Target, a putative tail protein from an unclassified Caudoviricetes virus: MKSKTITLPQPMMIDGKEQAEITINEPNIAAMQGLEMSGIIRGDITQLMILIPKITEISSADLNKISFANMAALSLGVTGFLG

Starting binder, a 76-residue miniprotein: SGLLVGLEVTLPDGSTTNMYFVVEDPENAEEIIRDYIRRLRRLGLSEEEIRRLVERLREEIRRALEELRRREEENQ

Predicted starting complex, target first:
């Protein structure tokens, strides 16, 4: 399974610890279950909120508090796998 | 640290979406441009439409990088 680590523009709380480095795993078919490739590519926030907890160490609860800048950085990392 | 850039894109079916990027430095900016081009092609836009949208994105990125450089100079 391929992965990459990105550095978020703003540190965020992950499981009670502030961190800026996030590991993103390449999405597999199971992670995409119930999602649309086109939705992820166009940046659909609802679908990204479902996908990201499946492929990173960020829980859904922590993700709900994310800044727009951090979401944009995560989205770039995710779509980089889908080429 | 970075600056948020967002662009509205009209898709071939007439719907619109917003794509967001955080611009941090020139290397990250080139990654953003490559990602934008790839995504627009996969969403079915023509090469002419992609060229125009990329031109707009490059202008927004240039402004963001200039502002980031200005902020860096203030912190010296």
């Amino acid at each position: 399974m391929k992965s990459k680590t990105i550095t978020l523009p703003q540190p965020m709380m992950i499981d009670g610890k502030e961190q800026a480095e996030i590991t993103i795993n390449e999405p597999n078919i199971a992670a995409m279950q119930g999602l649309e490739m086109s939705g992820i590519i166009r940046g659909d926030i609802t679908q990204l909120m479902i996908l990201i907890p499946k492929i990173t160490e960020i829980s859904s609860a922590d993700l709900n508090k994310i800044s727009f800048a951090n979401m944009a950085a995560l989205s770039l990392g995710v779509t980089g796998f889908l080429g | 640290s970075g600056l948020l850039v967002g662009l509205e894109v009209t898709l071939p079916d007439g719907s619109t979406t917003n794509m967001y990027f955080v611009v941090e430095d020139p290397e990250n900016a080139e990654e953003i441009i490559r990602d934008y081009i790839r995504r627009l092609r996969r969403l079915g836009l023509s090469e002419e439409e992609i060229r125009r949208l990329v031109e707009r994105l490059r202008e927004e990125i240039r402004r963001a990088l200039e502002e980031l450089r200005r902020r860096e100079e203030e912190n010296q």

The site on the target is mostly helical. It includes hydrophobic side chains such as Ile41, Phe68, Ala72, Leu76 and Leu82, the polar Ser38, Arg42 and Thr79, and the loop residues Pro9, Gly43 and Gly83. The binder faces it mainly with two strands and its first helix. Every structure and effect described here is predicted, and none comes from a binding measurement.

Each variant carries one edit and is compared with the parent sequence, the best design up to that point. Edits always name binder residues.

## Variant 1: Arg39Lys

Say we engineer Arg39Lys into the binder. Gain, loss, or no real change in binding?

Prediction: A large loss. From the first helix, Arg39 hydrogen-bonds to the backbone of target Ile41 and lies against target Ile41 and Thr79. With lysine, no reliable complex emerges. Lysine keeps the positive charge, so the position probably depends on arginine's reach and its flat, hydrogen-bonding guanidinium group.

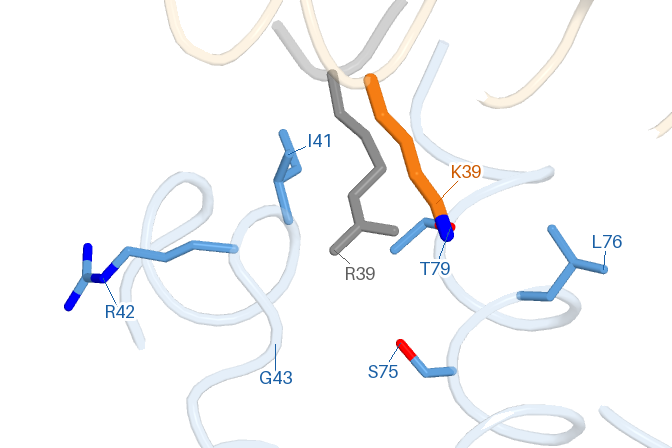
Arg39Lys near target Ile41, Arg42 and Thr79, with the old side chain in gray, the new one in orange and target residues in blue. The close-ups each come from a single predicted structure, whose polar contacts are dashed; the discussion ignores those that don't recur across predictions.

## Variant 2: Glu31Tyr

Is binding to the target enhanced by Glu31Tyr?

Prediction: No, diminished. Glutamate and tyrosine both rest against target Leu76 from this helix position, while binder Val22 loses touch with target Ala72 and Ala73 in the variant. The bulky ring may shift how the binder sits, though the contacts do not establish the cause.

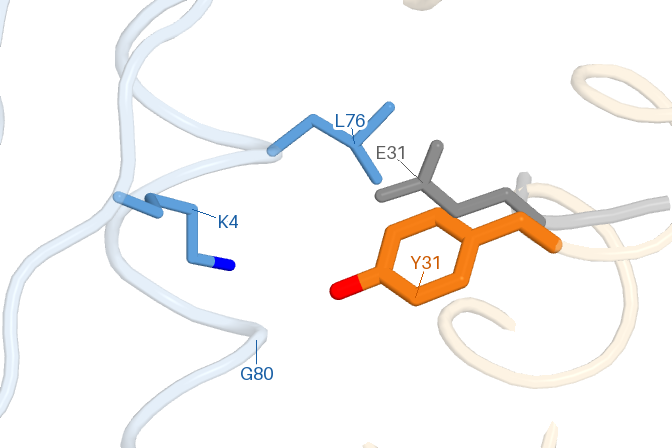
Glu31Tyr with target Lys4, Leu76 and Gly80.

## Variant 3: Phe21Ile

Is Phe21Ile harmful or helpful?

Prediction: Very harmful, apparently. Phe21, on the second strand, presses against target Leu76, and the isoleucine variant finds no dependable placement. Isoleucine is also hydrophobic, but it may lack the length and broad face needed to cover that leucine.

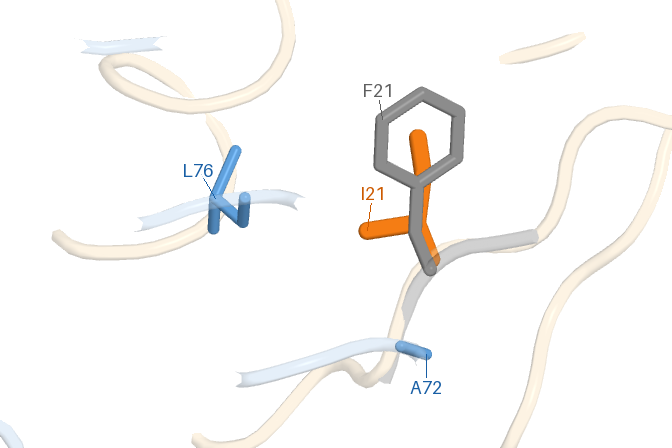
Phe21Ile laid onto the parent's pose, with target Ala72 and Leu76.

## Variant 4: Val22Gly

How is binding affected by Val22Gly?

Prediction: Very negatively. Val22 nestles among target Pro9, Ala72 and Ala73, whereas the glycine variant has no convincing bound arrangement. Removing the side chain probably leaves this small nonpolar patch uncovered, and glycine's flexibility may also loosen the second strand.

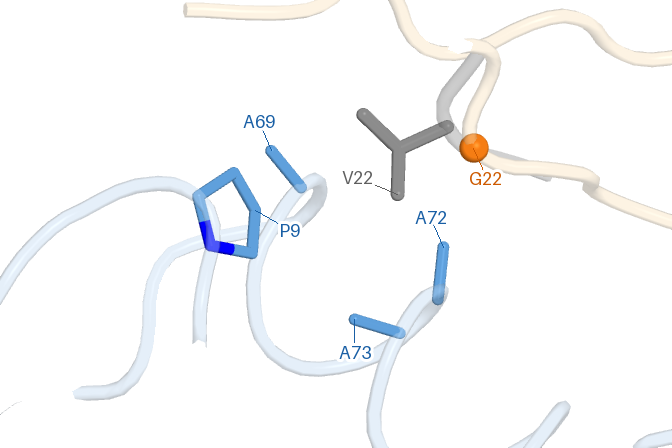
Val22Gly laid onto the parent's pose, with target Pro9, Ala69, Ala72 and Ala73.

## Variant 5: Arg39Tyr

Suppose we put Arg39Tyr into the binder. Does binding gain, lose, or stay the same?

Prediction: It loses heavily, and the binder's placement becomes uncertain. Tyrosine can donate a hydrogen bond, but its rigid ring probably cannot follow arginine's path along target Ile41 and Thr79 to the Ile41 backbone.

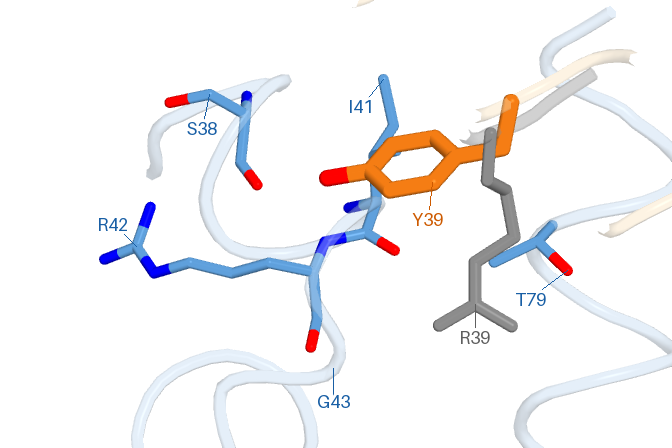
Arg39Tyr laid onto the parent's pose, with target Ser38, Ile41, Arg42 and Thr79.

## Variant 6: Asp35Asn

Does Asp35Asn enhance binding to the target?

Prediction: Yes, it does. Like aspartate, asparagine at this helix position touches target Leu76 and hydrogen-bonds to target Thr79. Binder Val22 slips away from target Ala72 and Ala73, so the contacts alone do not explain the gain. A neutral amide may be easier to bury beside a leucine than a charged carboxylate is. Asn35 is carried forward in the parent sequence.

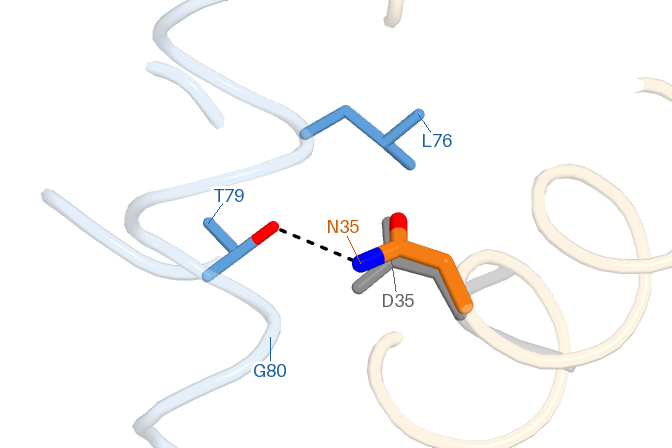
Asp35Asn with target Leu76, Thr79 and Gly80.

## Variant 7: Met19Glu

Is Met19Glu harmful or helpful?

Prediction: Decidedly harmful, it appears. In the parent sequence, Met19 on the second strand lies against target Arg42. Glutamate might seem a natural partner for an arginine, yet it yields no trustworthy complex. The position may need methionine's flexible, nonpolar chain, for packing against the target or within the binder itself.

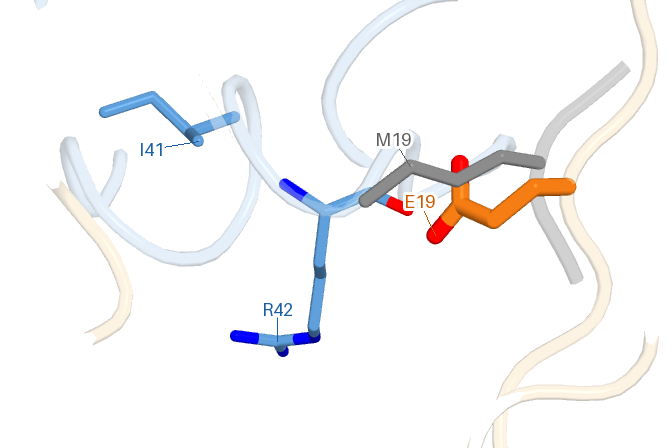
Met19Glu laid onto the parent's pose, with target Ile41 and Arg42.

## Variant 8: Ser1Phe

How does binding respond to Ser1Phe?

Prediction: Very negatively. Ser1, in the loop at the binder's N-terminus, only grazes target Pro9 in the parent sequence. With phenylalanine, the binder can no longer be placed with confidence. So light a contact does little to explain so large an effect, although the ring could crowd the target's loop.

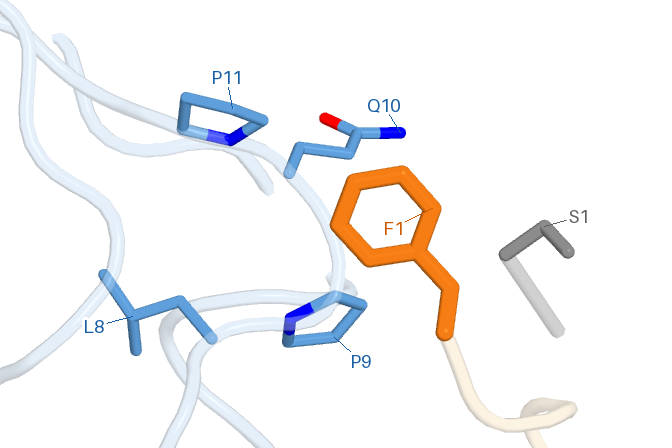
Ser1Phe with target Leu8, Pro9, Gln10 and Pro11.

## Variant 9: Leu43Phe

Say we introduce Leu43Phe. Gain, loss, or no real change in binding?

Prediction: A large loss. Leu43, on the first helix, fits against target Ile41 and Arg42, but the phenylalanine variant settles into no reliable position. Both side chains are hydrophobic, which suggests that the space suits leucine's size and shape better than a wide, rigid ring.

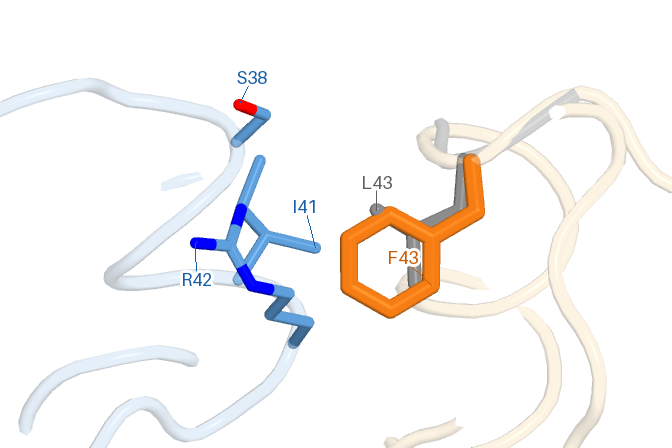
Leu43Phe laid onto the parent's pose, with target Ser38, Ile41 and Arg42.

## Variant 10: Leu4Phe

Is binding to the target enhanced by Leu4Phe?

Prediction: No, diminished. On the first strand, either side chain meets target Phe68, but the variant loses the contact between binder Met19 and target Arg42. Pairing two aromatic rings brings no net benefit here, perhaps because the added bulk nudges the strands out of position.

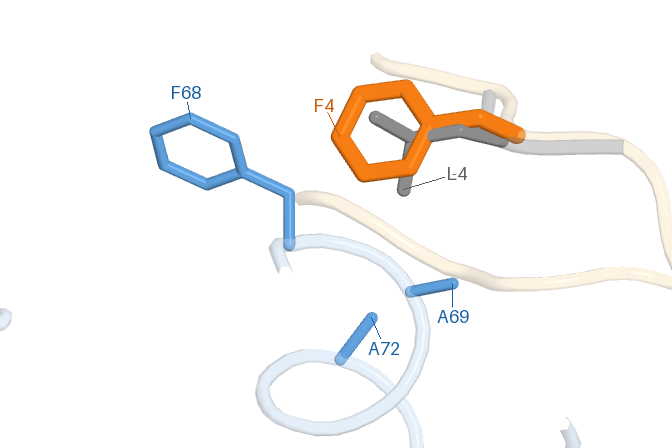
Leu4Phe with target Phe68, Ala69 and Ala72.

## Variant 11: Arg38Glu

Does Arg38Glu harm or help?

Prediction: It appears to do great harm. In the parent sequence, Arg38 extends from the first helix to target Gly83, the last residue of the chain shown. The glutamate variant gives no credible complex. Its shorter side chain may fall short, and its negative charge would be a poor match for nearby carbonyl oxygens.

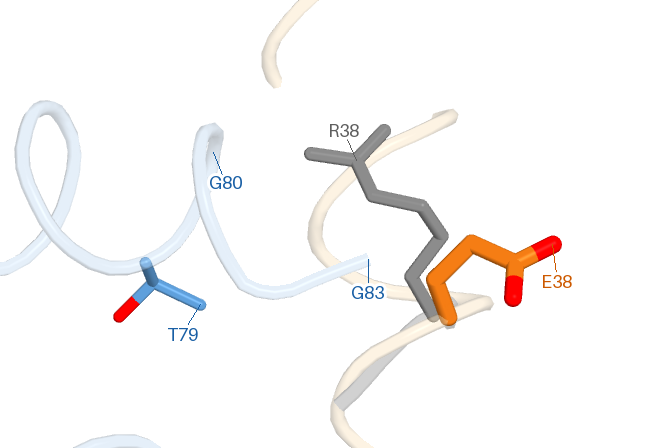
Arg38Glu with target Thr79, Gly80 and Gly83.

## Variant 12: Arg39Gln

How is binding affected by Arg39Gln?

Prediction: Very negatively, with no well-defined docking. Glutamine offers hydrogen-bond donors, but it is neutral and shorter than arginine. It probably cannot both reach the backbone of target Ile41 and keep the packing against target Ile41 and Thr79.

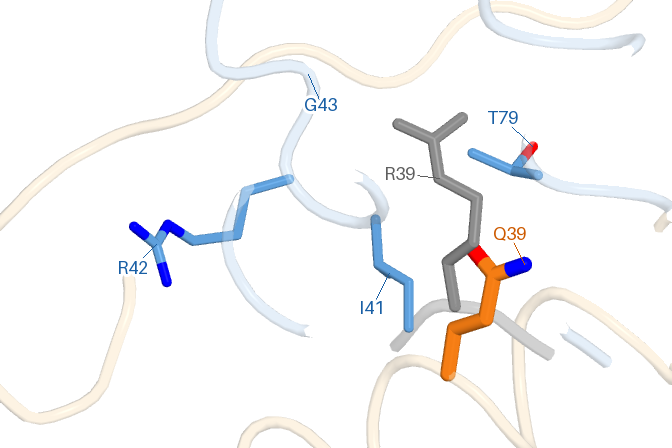
Arg39Gln with target Ile41, Arg42, Gly43 and Thr79.

## Variant 13: Arg38Trp

Say we engineer Arg38Trp into the binder. Gain, loss, or no real change in binding?

Prediction: A gain. Where arginine touches only target Gly83, tryptophan spreads across target Ile41, Leu82 and Gly83. Binder Arg42 gives up its hydrogen bond to the backbone of target Leu82, but the broad indole ring seems to more than compensate by covering hydrophobic surface. Trp38 joins Asn35 in the parent sequence.

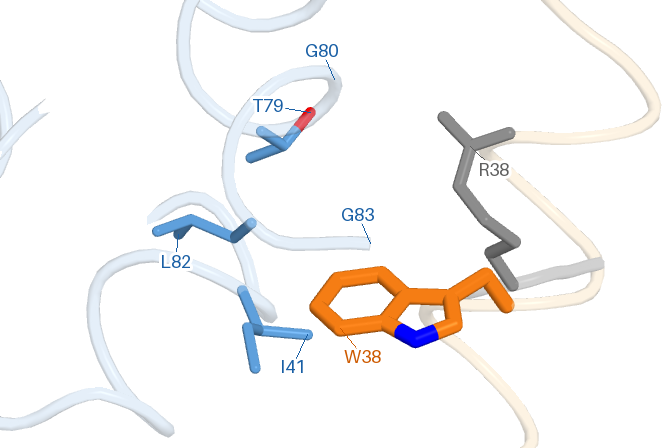
Arg38Trp with target Ile41, Thr79, Leu82 and Gly83.

## Variant 14: Leu43Ser

Does Leu43Ser enhance binding to the target?

Prediction: No, it greatly diminishes it, leaving the binder's position in doubt. Small, polar serine is unlikely to replace leucine's packing against target Ile41 and Arg42. Together with the phenylalanine result, this points to a need for a medium-sized nonpolar side chain.

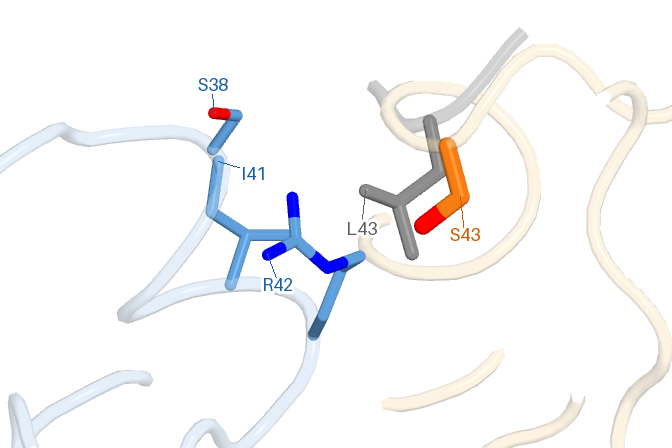
Leu43Ser with target Ser38, Ile41 and Arg42.

## Variant 15: Arg39Lys

With Asn35 and Trp38 in place, is Arg39Lys harmful or helpful?

Prediction: Very harmful, apparently. Arg39 still hydrogen-bonds to the target Ile41 backbone and packs against target Ile41 and Thr79 in this parent sequence, and lysine again gives no reliable complex. The extra packing next door does not seem to make the guanidinium group dispensable.

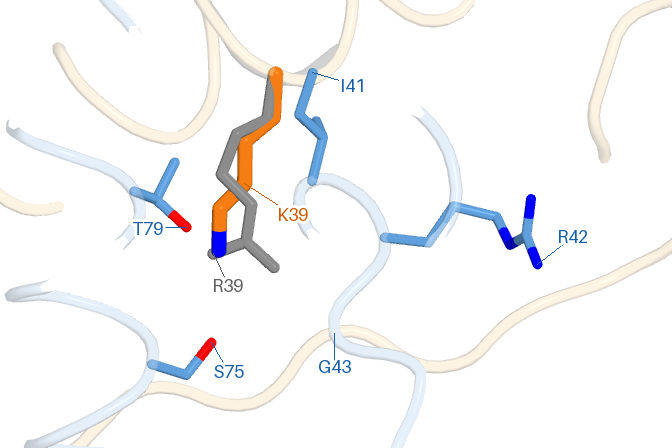
Arg39Lys with target Ile41, Arg42, Gly43 and Thr79.

## Variant 16: Trp38Ile

What does Trp38Ile do to binding?

Prediction: It weakens it sharply. Tryptophan covers target Ile41, Leu82 and Gly83, while isoleucine keeps no consistent contact with the target. Hydrophobic character alone seems insufficient. Arginine and tryptophan, the better performers here, both have long side chains ending in flat groups, so reach probably matters.

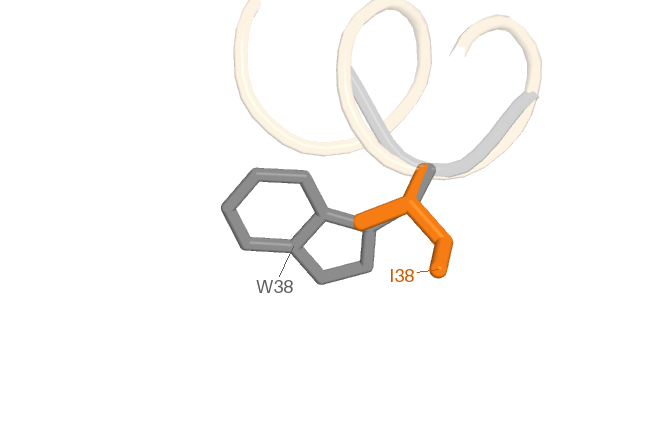
Trp38Ile, with the parent laid onto the variant's pose.

## Variant 17: Tyr20Phe

Suppose we make Tyr20Phe. Gain, loss, or no real change in binding?

Prediction: No real change. Either ring, carried on the second strand, just brushes target Ala72. The tyrosine hydroxyl therefore appears to contribute little to the interface. The parent sequence keeps Tyr20.

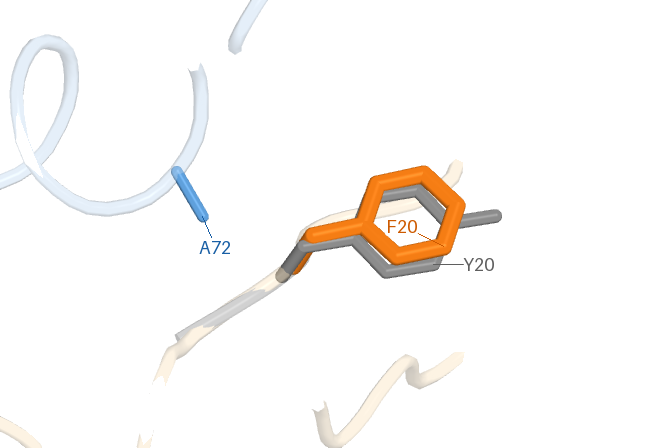
Tyr20Phe with target Ala72.

## Variant 18: Arg39Leu

Is binding to the target enhanced by Arg39Leu?

Prediction: No, greatly diminished, and no convincing complex forms. Leucine could in principle pack against target Ile41, but its side chain cannot donate arginine's hydrogen bond to that residue's backbone. As with lysine, tyrosine and glutamine, the likely problem is that it supplies only part of what arginine offers.

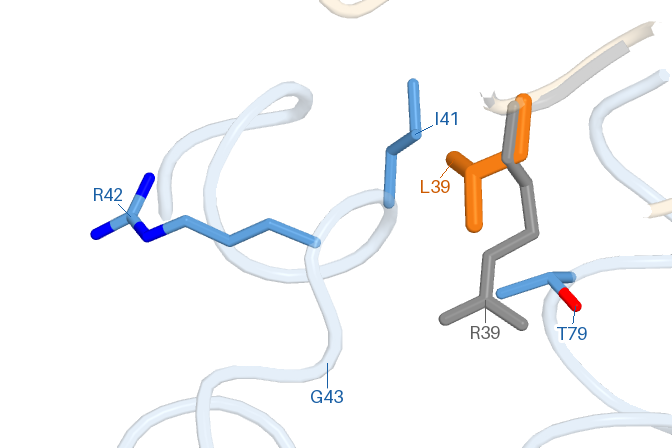
Arg39Leu laid onto the parent's pose, with target Ile41, Arg42, Gly43 and Thr79.

## Variant 19: Phe21Leu

Is Phe21Leu harmful or helpful?

Prediction: Very harmful, apparently. In place of the ring resting on target Leu76, leucine leaves the binder without a dependable placement. Isoleucine fares similarly, which suggests that the size and flat face of phenylalanine matter, whether for covering the target or for supporting the binder's fold.

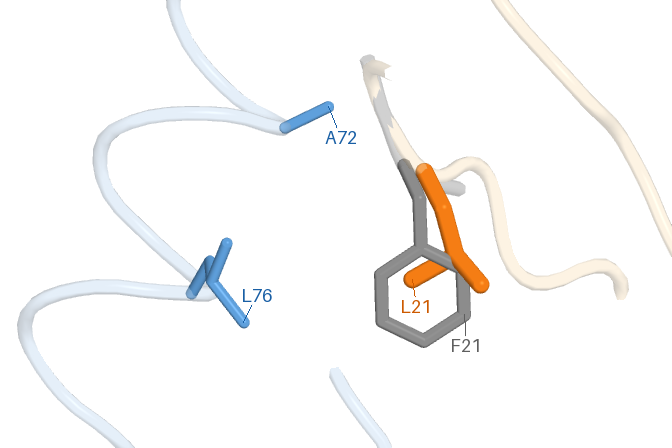
Phe21Leu laid onto the parent's pose, with target Ala72 and Leu76.

## The resulting design

The best design overall carries Asp35Asn and Arg38Trp. It is predicted to bind far better than the starting binder, and its interface is modelled with confidence.

Final sequence: SGLLVGLEVTLPDGSTTNMYFVVEDPENAEEIIRNYIWRLRRLGLSEEEIRRLVERLREEIRRALEELRRREEENQ

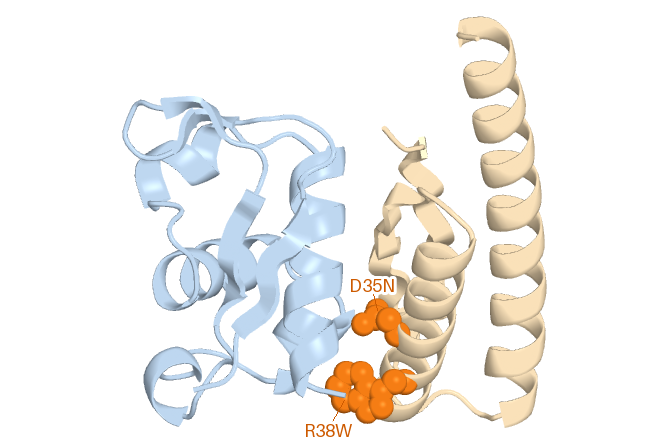
The whole final complex, with the target in pale blue, the binder in pale orange and the side chains of Asn35 and Trp38 as orange spheres.

## What this target wants from a binder

The predictions favor a helix that surrounds target Ile41 with well-matched side chains. Binder position 39 calls for arginine, which combines packing with a hydrogen bond to the target backbone. Position 38 does best with tryptophan, whose ring extends to target Leu82 and Gly83, and position 43 with the medium-sized leucine. At position 35, neutral asparagine is preferred to aspartate beside target Leu76 and Thr79, while position 31 does better with glutamate than with tyrosine.

On the binder's strands, the predictions favor closely fitted nonpolar packing: aromatic Phe21 on target Leu76, compact Val22 on target Pro9 and Ala69, flexible Met19 on target Arg42, and Leu4 on target Phe68. Binder Thr17 hydrogen-bonds to the backbone of target Arg42, and binder Arg42 touches target Ile41, but neither position is tested by an edit. Position 20 accepts tyrosine or phenylalanine.

The changes to avoid, by these predictions, are replacing Arg39 even with lysine, putting glutamate at 19 or 38, shrinking the side chains at 21, 22, 38 or 43, and adding aromatic bulk at 1, 4, 31 or 43. A larger ring is favored only at position 38, where it reaches additional hydrophobic surface on the target.